# Design review: a nanobody against a DUF982 protein

## The starting interface

The starting design was a 125-residue nanobody (VHH), modelled against a DUF982 domain-containing protein from Alphaproteobacteria. Its CDR3 loop lay along the target's N-terminal strand, while CDR1 and CDR2 met a helix. Every structure and binding effect described here was predicted by computation, not measured.

Target sequence: MTSNVTEADDSVWSSPVRVRVGYGFPETIHGPKEALEYLNWRWPVREGTYYLKALKECAACLQRKLPLERVRETFILASIEAKMLN

Starting nanobody: EVQLVESGGGLVQPGGSLRLSCAASGFTFSKYYMSWVRQAPGKGLEWIGRISDTSLTFYNPSLKSLVTISRDNSKNTLYLQMNSLRAEDTATYYCARMKFFISDDGGYRLSMAYWGQGTTVTVSS

The predicted pose of the binder on its target:
């Protein structure tokens, strides 16, 4: 039994997404790699339909299984769901 | 040849501060996530934190208030600022170049492919 592991794709979005947790400074997320890290380490609440969808889609996008801009839209929706300012 | 060279270690008194440096060469530094780890004598590796190519930082929660990671891409240099040092911070400190991997089951992980030789920090009263 083997688990296949691939190096994550480095592609970024044509327009980054600005997010802010609470009253902190806005931060700029440039693509699915940074988005996935942010969803795992800095997201305010680890629940929600778009949060869970963004986790899956960012990972799939890094494996080149989904278009970049579709995943960007899902991340924006997750950001709205979490009440983060851009 | 990829090289990572840590410096700035030494003997420091408890409560003191220290800034470690990691000089990178042989690769395009600005394109890579970088990490700091440490190993106390007789102990396993402890992850300190990492910094993205655009300077977004992620820290070990137990060390978050004590350390700051930064980078200067124009100088190919990674930094670790440590404050309020304690005896338990005595360790060899390493910088590492990271790779980001996605597994078939949808999980992700970071792998440390290249390591420096380390710089030793001794905190003694």

Numbering is sequential along each chain and follows no antibody scheme. In CDR3, Phe100, Ile102 and Asp104 made backbone hydrogen bonds with target Ala8, Thr6 and Asn4, respectively. Phe101 covered target Val5 and Glu7, and Lys99 formed a salt bridge with that glutamate.

On the helix, target Glu37 was surrounded by the nanobody's Tyr33, Phe58, Phe100 and Tyr108, with Arg50 supplying a salt bridge. Framework Trp47 rested against target Trp41.

## The CDR3 strand and accompanying loop positions

Candidate 1 carried Asp104→Ser, and its predicted binding was on a par with the template, meaning the best design so far. Both residues lay against target Asn4 and paired with its backbone. Serine replaced aspartate's other hydrogen bond to Asn4 with one to that residue's main chain, suggesting that the negative charge was dispensable. The starting design remained the template.

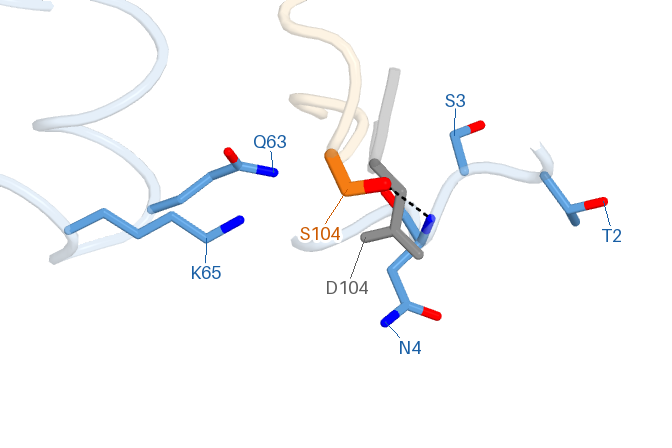
Asp104→Ser is shown near target Ser3, Asn4 and Gln63, with the old side chain gray, the new one orange and target residues blue. Here and below, any dashes link polar atoms that lie close in one sampled model; only those that persist from model to model count as bonds in the text.

In candidate 2, Tyr33→Glu + Leu56→Asp + Ile102→Asn was predicted to be detrimental to binding. Tyr33 had contacted target Lys33 and Glu37, Leu56 target Glu27 and Tyr38, and Ile102 target Ala8, Leu62 and Gln63. The variant could not be placed reliably. Acids beside target glutamates and an amide in a largely nonpolar site were all plausible liabilities, but their effects could not be separated.

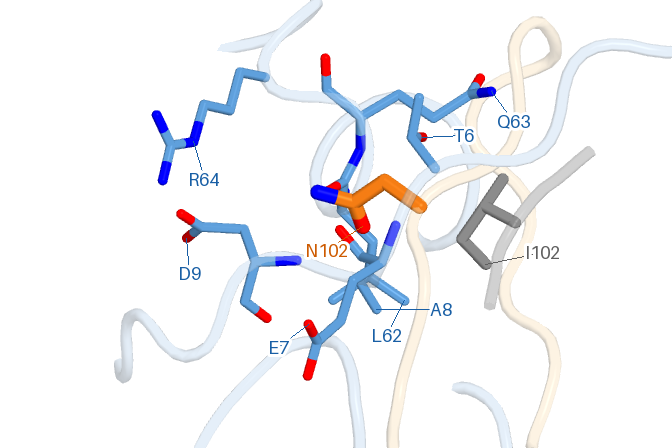
Ile102→Asn is overlaid on the earlier design's pose, near target Thr6, Ala8, Leu62 and Gln63.

Under Ile102→Trp alone, in candidate 3, modelled binding was worse. Isoleucine had fitted against target Ala8, Leu62 and Gln63 while its backbone bonded to target Thr6. No dependable arrangement emerged for tryptophan, whose indole may have been too bulky to occupy that site while keeping the backbone paired.

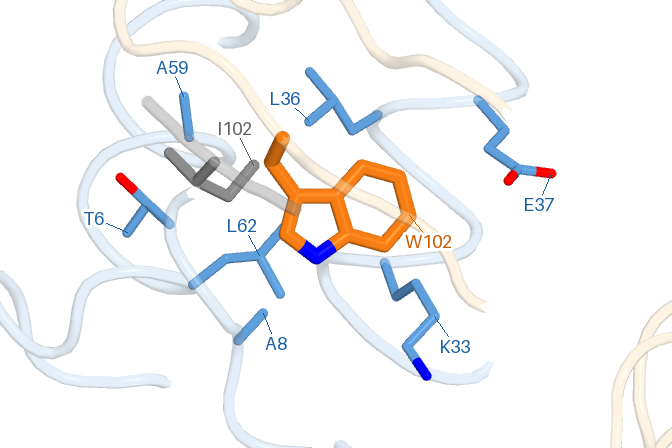
Ile102→Trp is shown with target Thr6, Ala8, Leu36, Ala59 and Leu62.

Relative to the template, Leu56→Tyr + Ile102→Leu + Asp104→Asn lowered the predicted affinity of candidate 4. The original residues had touched target Glu27 and Tyr38, the patch around target Leu62, and target Asn4, respectively; the new contacts were uncertain. Leucine branches differently from isoleucine and might have fitted less well, though either accompanying substitution could have been responsible.

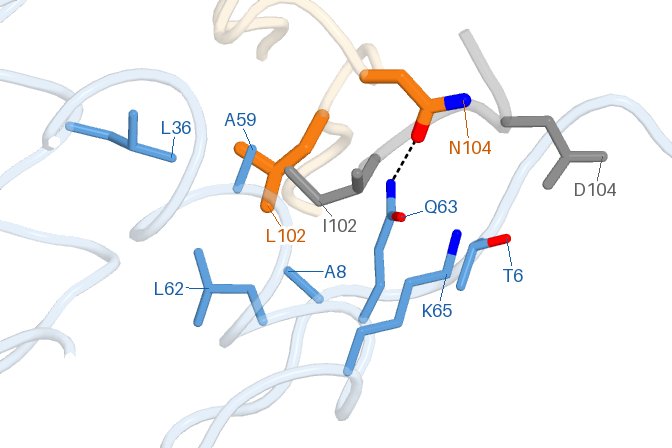
Ile102→Leu + Asp104→Asn is shown with target Thr6, Ala8, Leu62, Gln63 and Lys65.

## CDR2 and the target helix

Candidate 5 introduced Phe58→Ile, and computed binding was impaired. The phenyl ring had lain across target Glu37, Trp41 and Arg42. Isoleucine offers less surface, which may have mattered in this background, but without a trustworthy model of the complex the cause stayed open. The starting design was still the template.

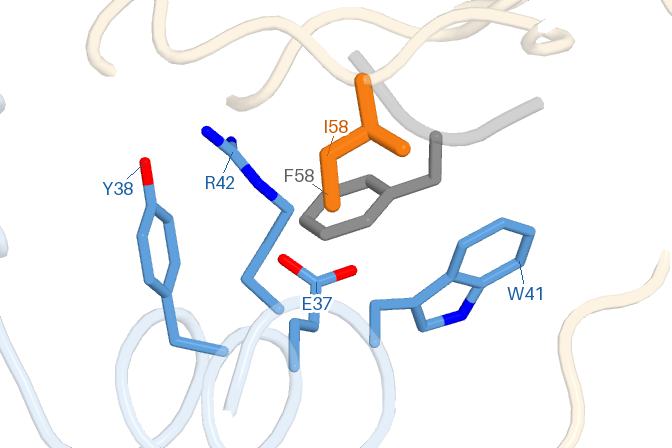
Phe58→Ile is shown beside target Glu37, Tyr38, Trp41 and Arg42.

Candidate 6 combined Thr54→Gly + Phe58→Ile + Leu110→Phe, and the result was a large predicted gain in binding. Thr54 had leaned on target His30 and hydrogen-bonded to target Glu34; glycine gave up the first contact and reached Glu34 through its backbone. Ile58 kept phenylalanine's target partners. In CDR3, Phe110 settled against target Glu37, which leucine had only grazed. Elsewhere, framework Pro61 gained contact with target Trp41, and Phe100 with target Leu62.

Because Ile58 alone had been unfavorable, the gain probably depended on Gly54, Phe110 or the combination. This candidate became the template.

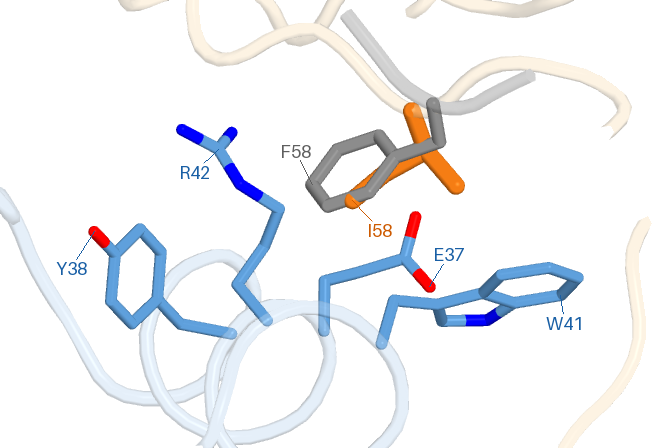
Phe58→Ile, from the triple substitution, is shown with target Glu37, Tyr38, Trp41 and Arg42.

For candidate 7, Thr57→Leu + Asp105→Asn + Phe110→Met was detrimental to predicted binding. Position 57 lost its backbone hydrogen bond to target Arg42 and merely brushed it. Asn105 did not maintain aspartate's faint contact with target Ser3, and Met110 scarcely reached target Glu37. Ile58 also lost target Glu37, Pro61 lost target Trp41, and Asp104 lost a hydrogen bond to the backbone of target Asn4. The interface seemed to loosen broadly, with no single substitution identifiable as the cause.

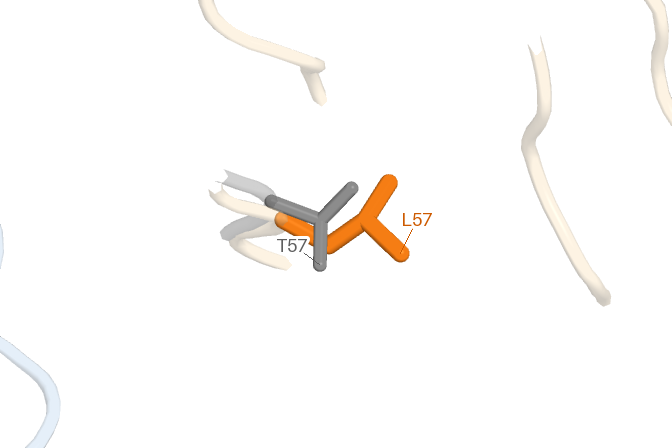
Thr57→Leu is shown with no target residue close enough to be drawn.

With Ser55→Gly, candidate 8 was expected to bind far worse. Serine had made only glancing contact with target Glu34, so direct contacts did not explain the size of the loss, and the variant had no reliable placement. A second glycine directly after Gly54 may have left CDR2 too flexible.

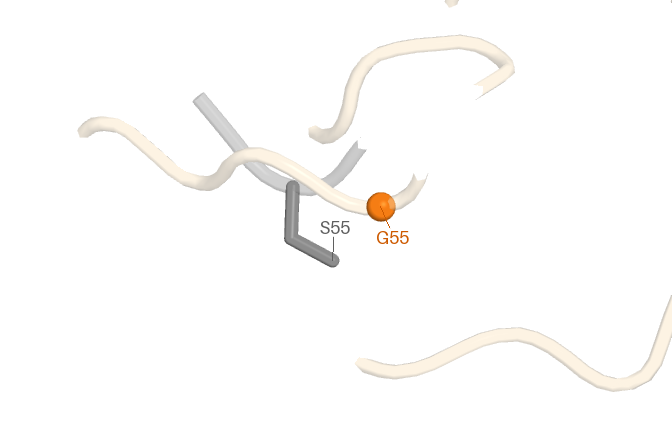
Ser55→Gly is shown without target residues, none being near enough to draw.

Against the same template, Gly54→Gln sharply lowered the computed affinity of candidate 9. Glycine's backbone had bonded to target Glu34, whereas the glutamine variant's position was unresolved. Glycine permits tight turns and close approaches, and a long side chain may have interfered with either.

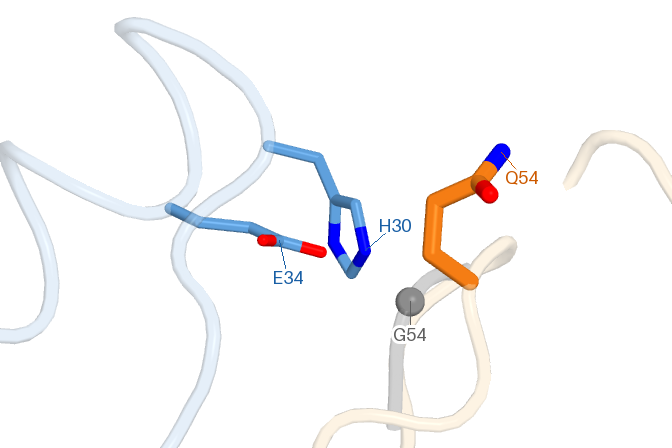
Gly54→Gln is shown near target His30 and Glu34.

Candidate 10 made the reversion Ile58→Phe, with essentially no net effect on predicted binding. Phenylalanine kept target Glu37 and Trp41 but not Arg42. The nanobody's Leu56 shifted from target Tyr38 to Glu27, and Pro61 lost target Trp41. Either residue thus served in this background, pointing to Gly54, Phe110 or both as the source of the earlier gain. The template kept Ile58.

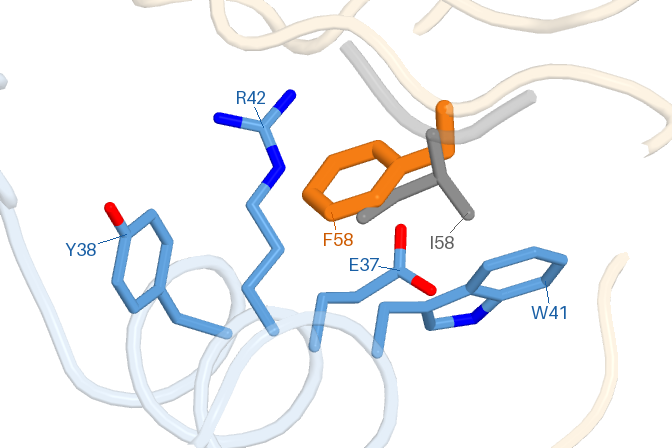
Ile58→Phe is shown beside target Glu37, Tyr38, Trp41 and Arg42.

## Central CDR3 and the helix-facing loops

Candidate 11 carried Phe101→Glu, and the outcome was a large loss in modelled binding. In the template, the ring had covered Val5, Thr6 and Glu7 on the target strand. The variant gave no credible complex. Glutamate probably removed nonpolar cover from target Val5 while bringing a like charge toward target Glu7.

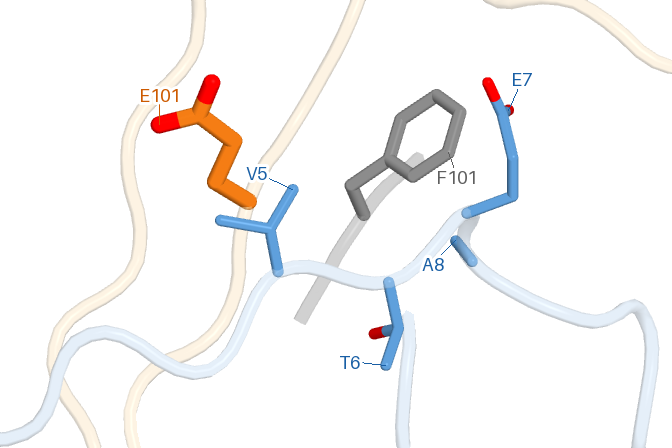
Phe101→Glu is shown along target Val5, Thr6, Glu7 and Ala8.

In candidate 12, Gly54→Thr + Ser55→Arg + Ile102→Trp was predicted to be highly detrimental. Gly54 and Ser55 had sat by target Glu34, and Ile102 against target Ala8, Ala59, Leu62 and Gln63. New contacts could not be assigned. Tryptophan had already been unfavorable alone in the starting design and was one likely contributor, but the CDR2 substitutions may have added to the loss.

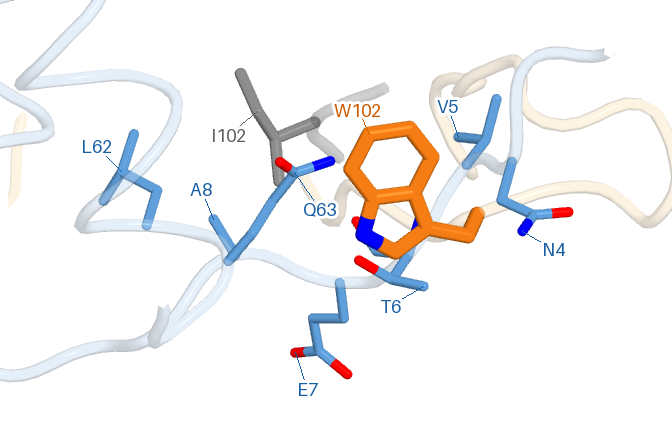
Ile102→Trp is overlaid on the earlier design's pose, near target Thr6, Ala8, Leu62 and Gln63.

Under Tyr33→Asp + Ile58→Ala + Ile102→Met, candidate 13 had far worse computed binding. Tyr33 had rested on target Lys33, Ile58 on target Glu37, Trp41 and Arg42, and Ile102 in the patch around target Leu62. The variant's placement was uncertain. Shrinking the helix-facing side chains while putting flexible methionine at 102 could have weakened both parts of the interface.

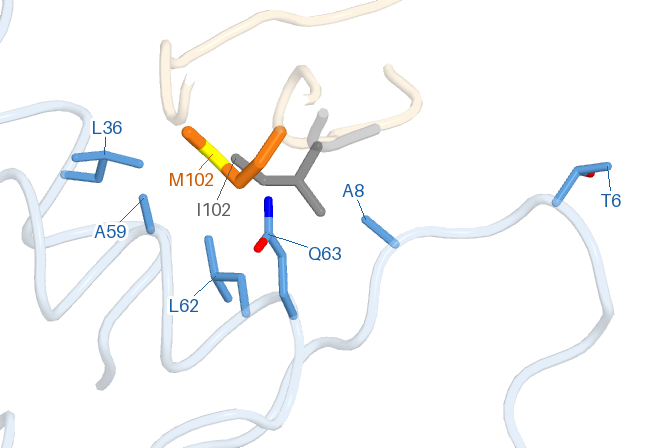
Ile102→Met is shown with target Ala8, Leu36, Ala59, Leu62 and Gln63.

Compared with the template, Ser55→Asp + Thr57→Ile + Tyr108→Asp greatly lowered the expected affinity of candidate 14. Tyr108 had lain against target Leu36, Glu37 and Asn40 and hydrogen-bonded to target Glu37 and Trp41. Ser55 had skimmed target Glu34, and the Thr57 backbone had bonded to target Arg42. No reliable complex was obtained. Losing the tyrosine and adding acids near the helix's glutamates were plausible causes, though neither was tested alone.

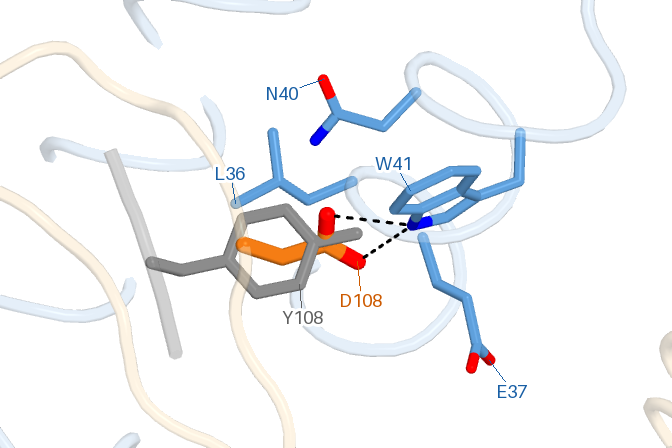
Tyr108→Asp is shown with target Leu36, Glu37, Asn40 and Trp41.

## CDR1 and the start of CDR3

Candidate 15 introduced Tyr33→Trp, and severe impairment of binding was predicted. Tyrosine had lain against target Lys33, while tryptophan's contacts could not be established. Aromatic character alone was apparently insufficient; the larger ring or the missing hydroxyl may have mattered.

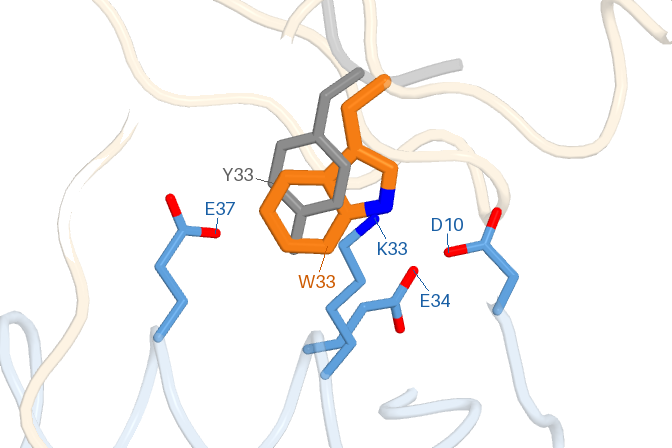
Tyr33→Trp is shown near target Asp10, Lys33, Glu34 and Glu37.

Candidate 16 carried Lys99→Leu, and the result was a large loss in predicted binding. Lysine had contacted target Glu7 in the template, although without the salt bridge seen in the starting design. The leucine variant could not be positioned with confidence. A positive charge near that glutamate may still have been useful, or the branched side chain may have disturbed the loop.

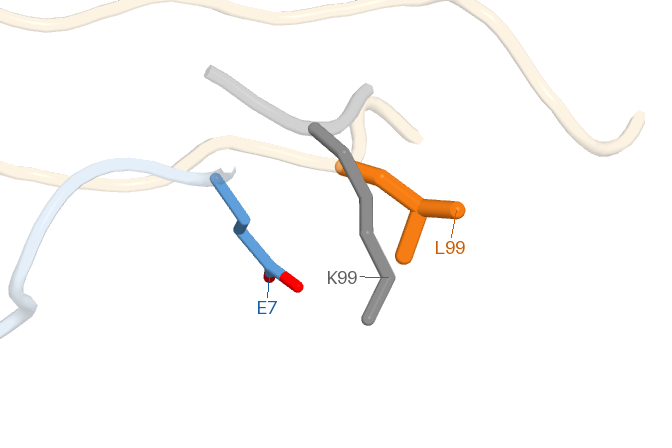
Lys99→Leu is overlaid on the earlier design's pose, beside target Glu7.

For candidate 17, Met98→Leu was beneficial to modelled binding. Neither residue made a lasting contact with the target, so the interface contacts did not explain the result. Leucine might have supported the base of CDR3 better than the more flexible methionine. Leu98 was carried into the template.

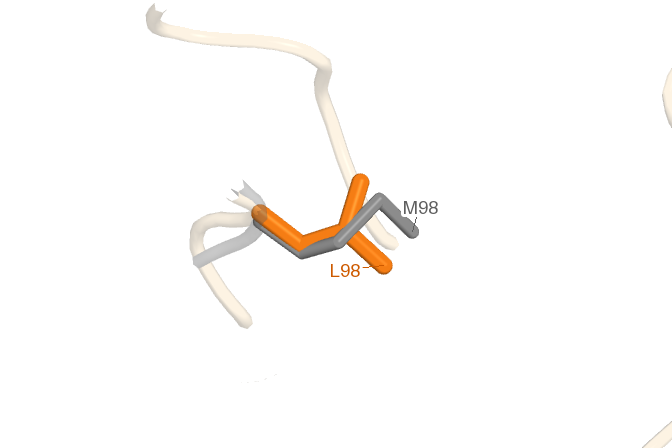
Met98→Leu is shown with no target residue within drawing distance.

Under Phe101→Leu, in candidate 18, predicted binding was better. Leucine touched only target Val5, where phenylalanine had also covered Thr6 and Glu7. Ile102 picked up contact with target Ala8, as in earlier models, while Ile58 lost target Arg42. Together with the glutamate result, this suggested that position 101 needed nonpolar contact with Val5 more than an aromatic ring, though the contacts did not settle why leucine was preferable. The substitution was kept.

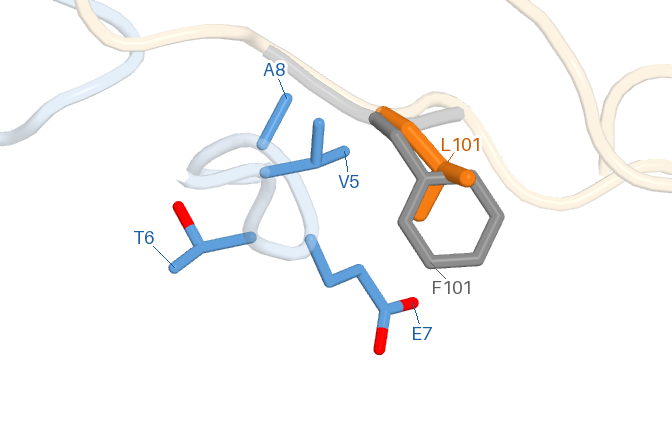
Phe101→Leu is shown along target Val5, Thr6, Glu7 and Ala8.

## The whole interface

Candidate 18 ranked highest in the series, with far better predicted binding than the starting design and a confidently modelled interface. It differed from the start by Thr54→Gly + Phe58→Ile + Met98→Leu + Phe101→Leu + Leu110→Phe.

Final nanobody: EVQLVESGGGLVQPGGSLRLSCAASGFTFSKYYMSWVRQAPGKGLEWIGRISDGSLTIYNPSLKSLVTISRDNSKNTLYLQMNSLRAEDTATYYCARLKFLISDDGGYRFSMAYWGQGTTVTVSS

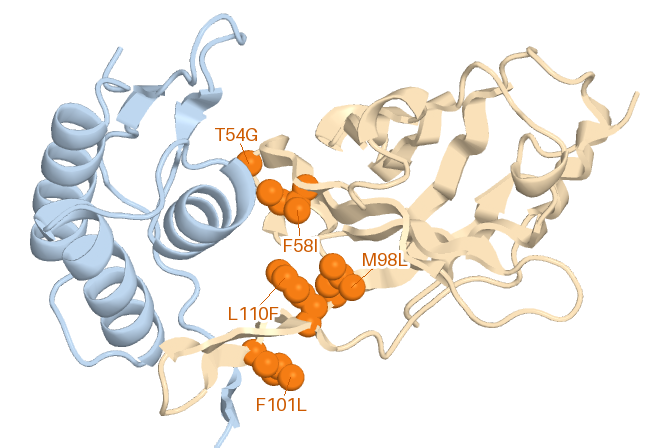
The whole final complex is shown with the target pale blue, the nanobody pale orange and the side chains that differ from the start as orange spheres.

Along the target's N-terminal segment, the predictions favored a CDR3 that paired its backbone through positions 100, 102 and 104. Phe100 and Ile102 supplied nonpolar contact around target Ala8 and Leu62. Every candidate that replaced Ile102 ranked lower, although only tryptophan was tested alone. Lysine was preferred at 99 beside target Glu7, and leucine both at 101 against target Val5 and at 98, away from the target. Position 104 accepted aspartate or serine in the starting design.

At the helix, the favored designs surrounded target Glu37 with Arg50 and the aromatic Tyr33, Tyr108 and Phe110. They covered target Trp41 with Trp47 and a hydrophobic residue at 58, where isoleucine and phenylalanine were comparable once Gly54 and Phe110 were present. Near target Glu34, they had Gly54 followed by Ser55.

The predictions disfavored tryptophan at nanobody positions 33 and 102, glutamine at 54, glycine at 55 and leucine at 99. They also argued against adding acidic side chains opposite this glutamate-rich surface, most directly at 101 and elsewhere only in combined substitutions. Overall, they favored a binder that preserved the backbone pairing, matched its nonpolar side chains to the available space, and kept positive charges near target Glu7 and Glu37.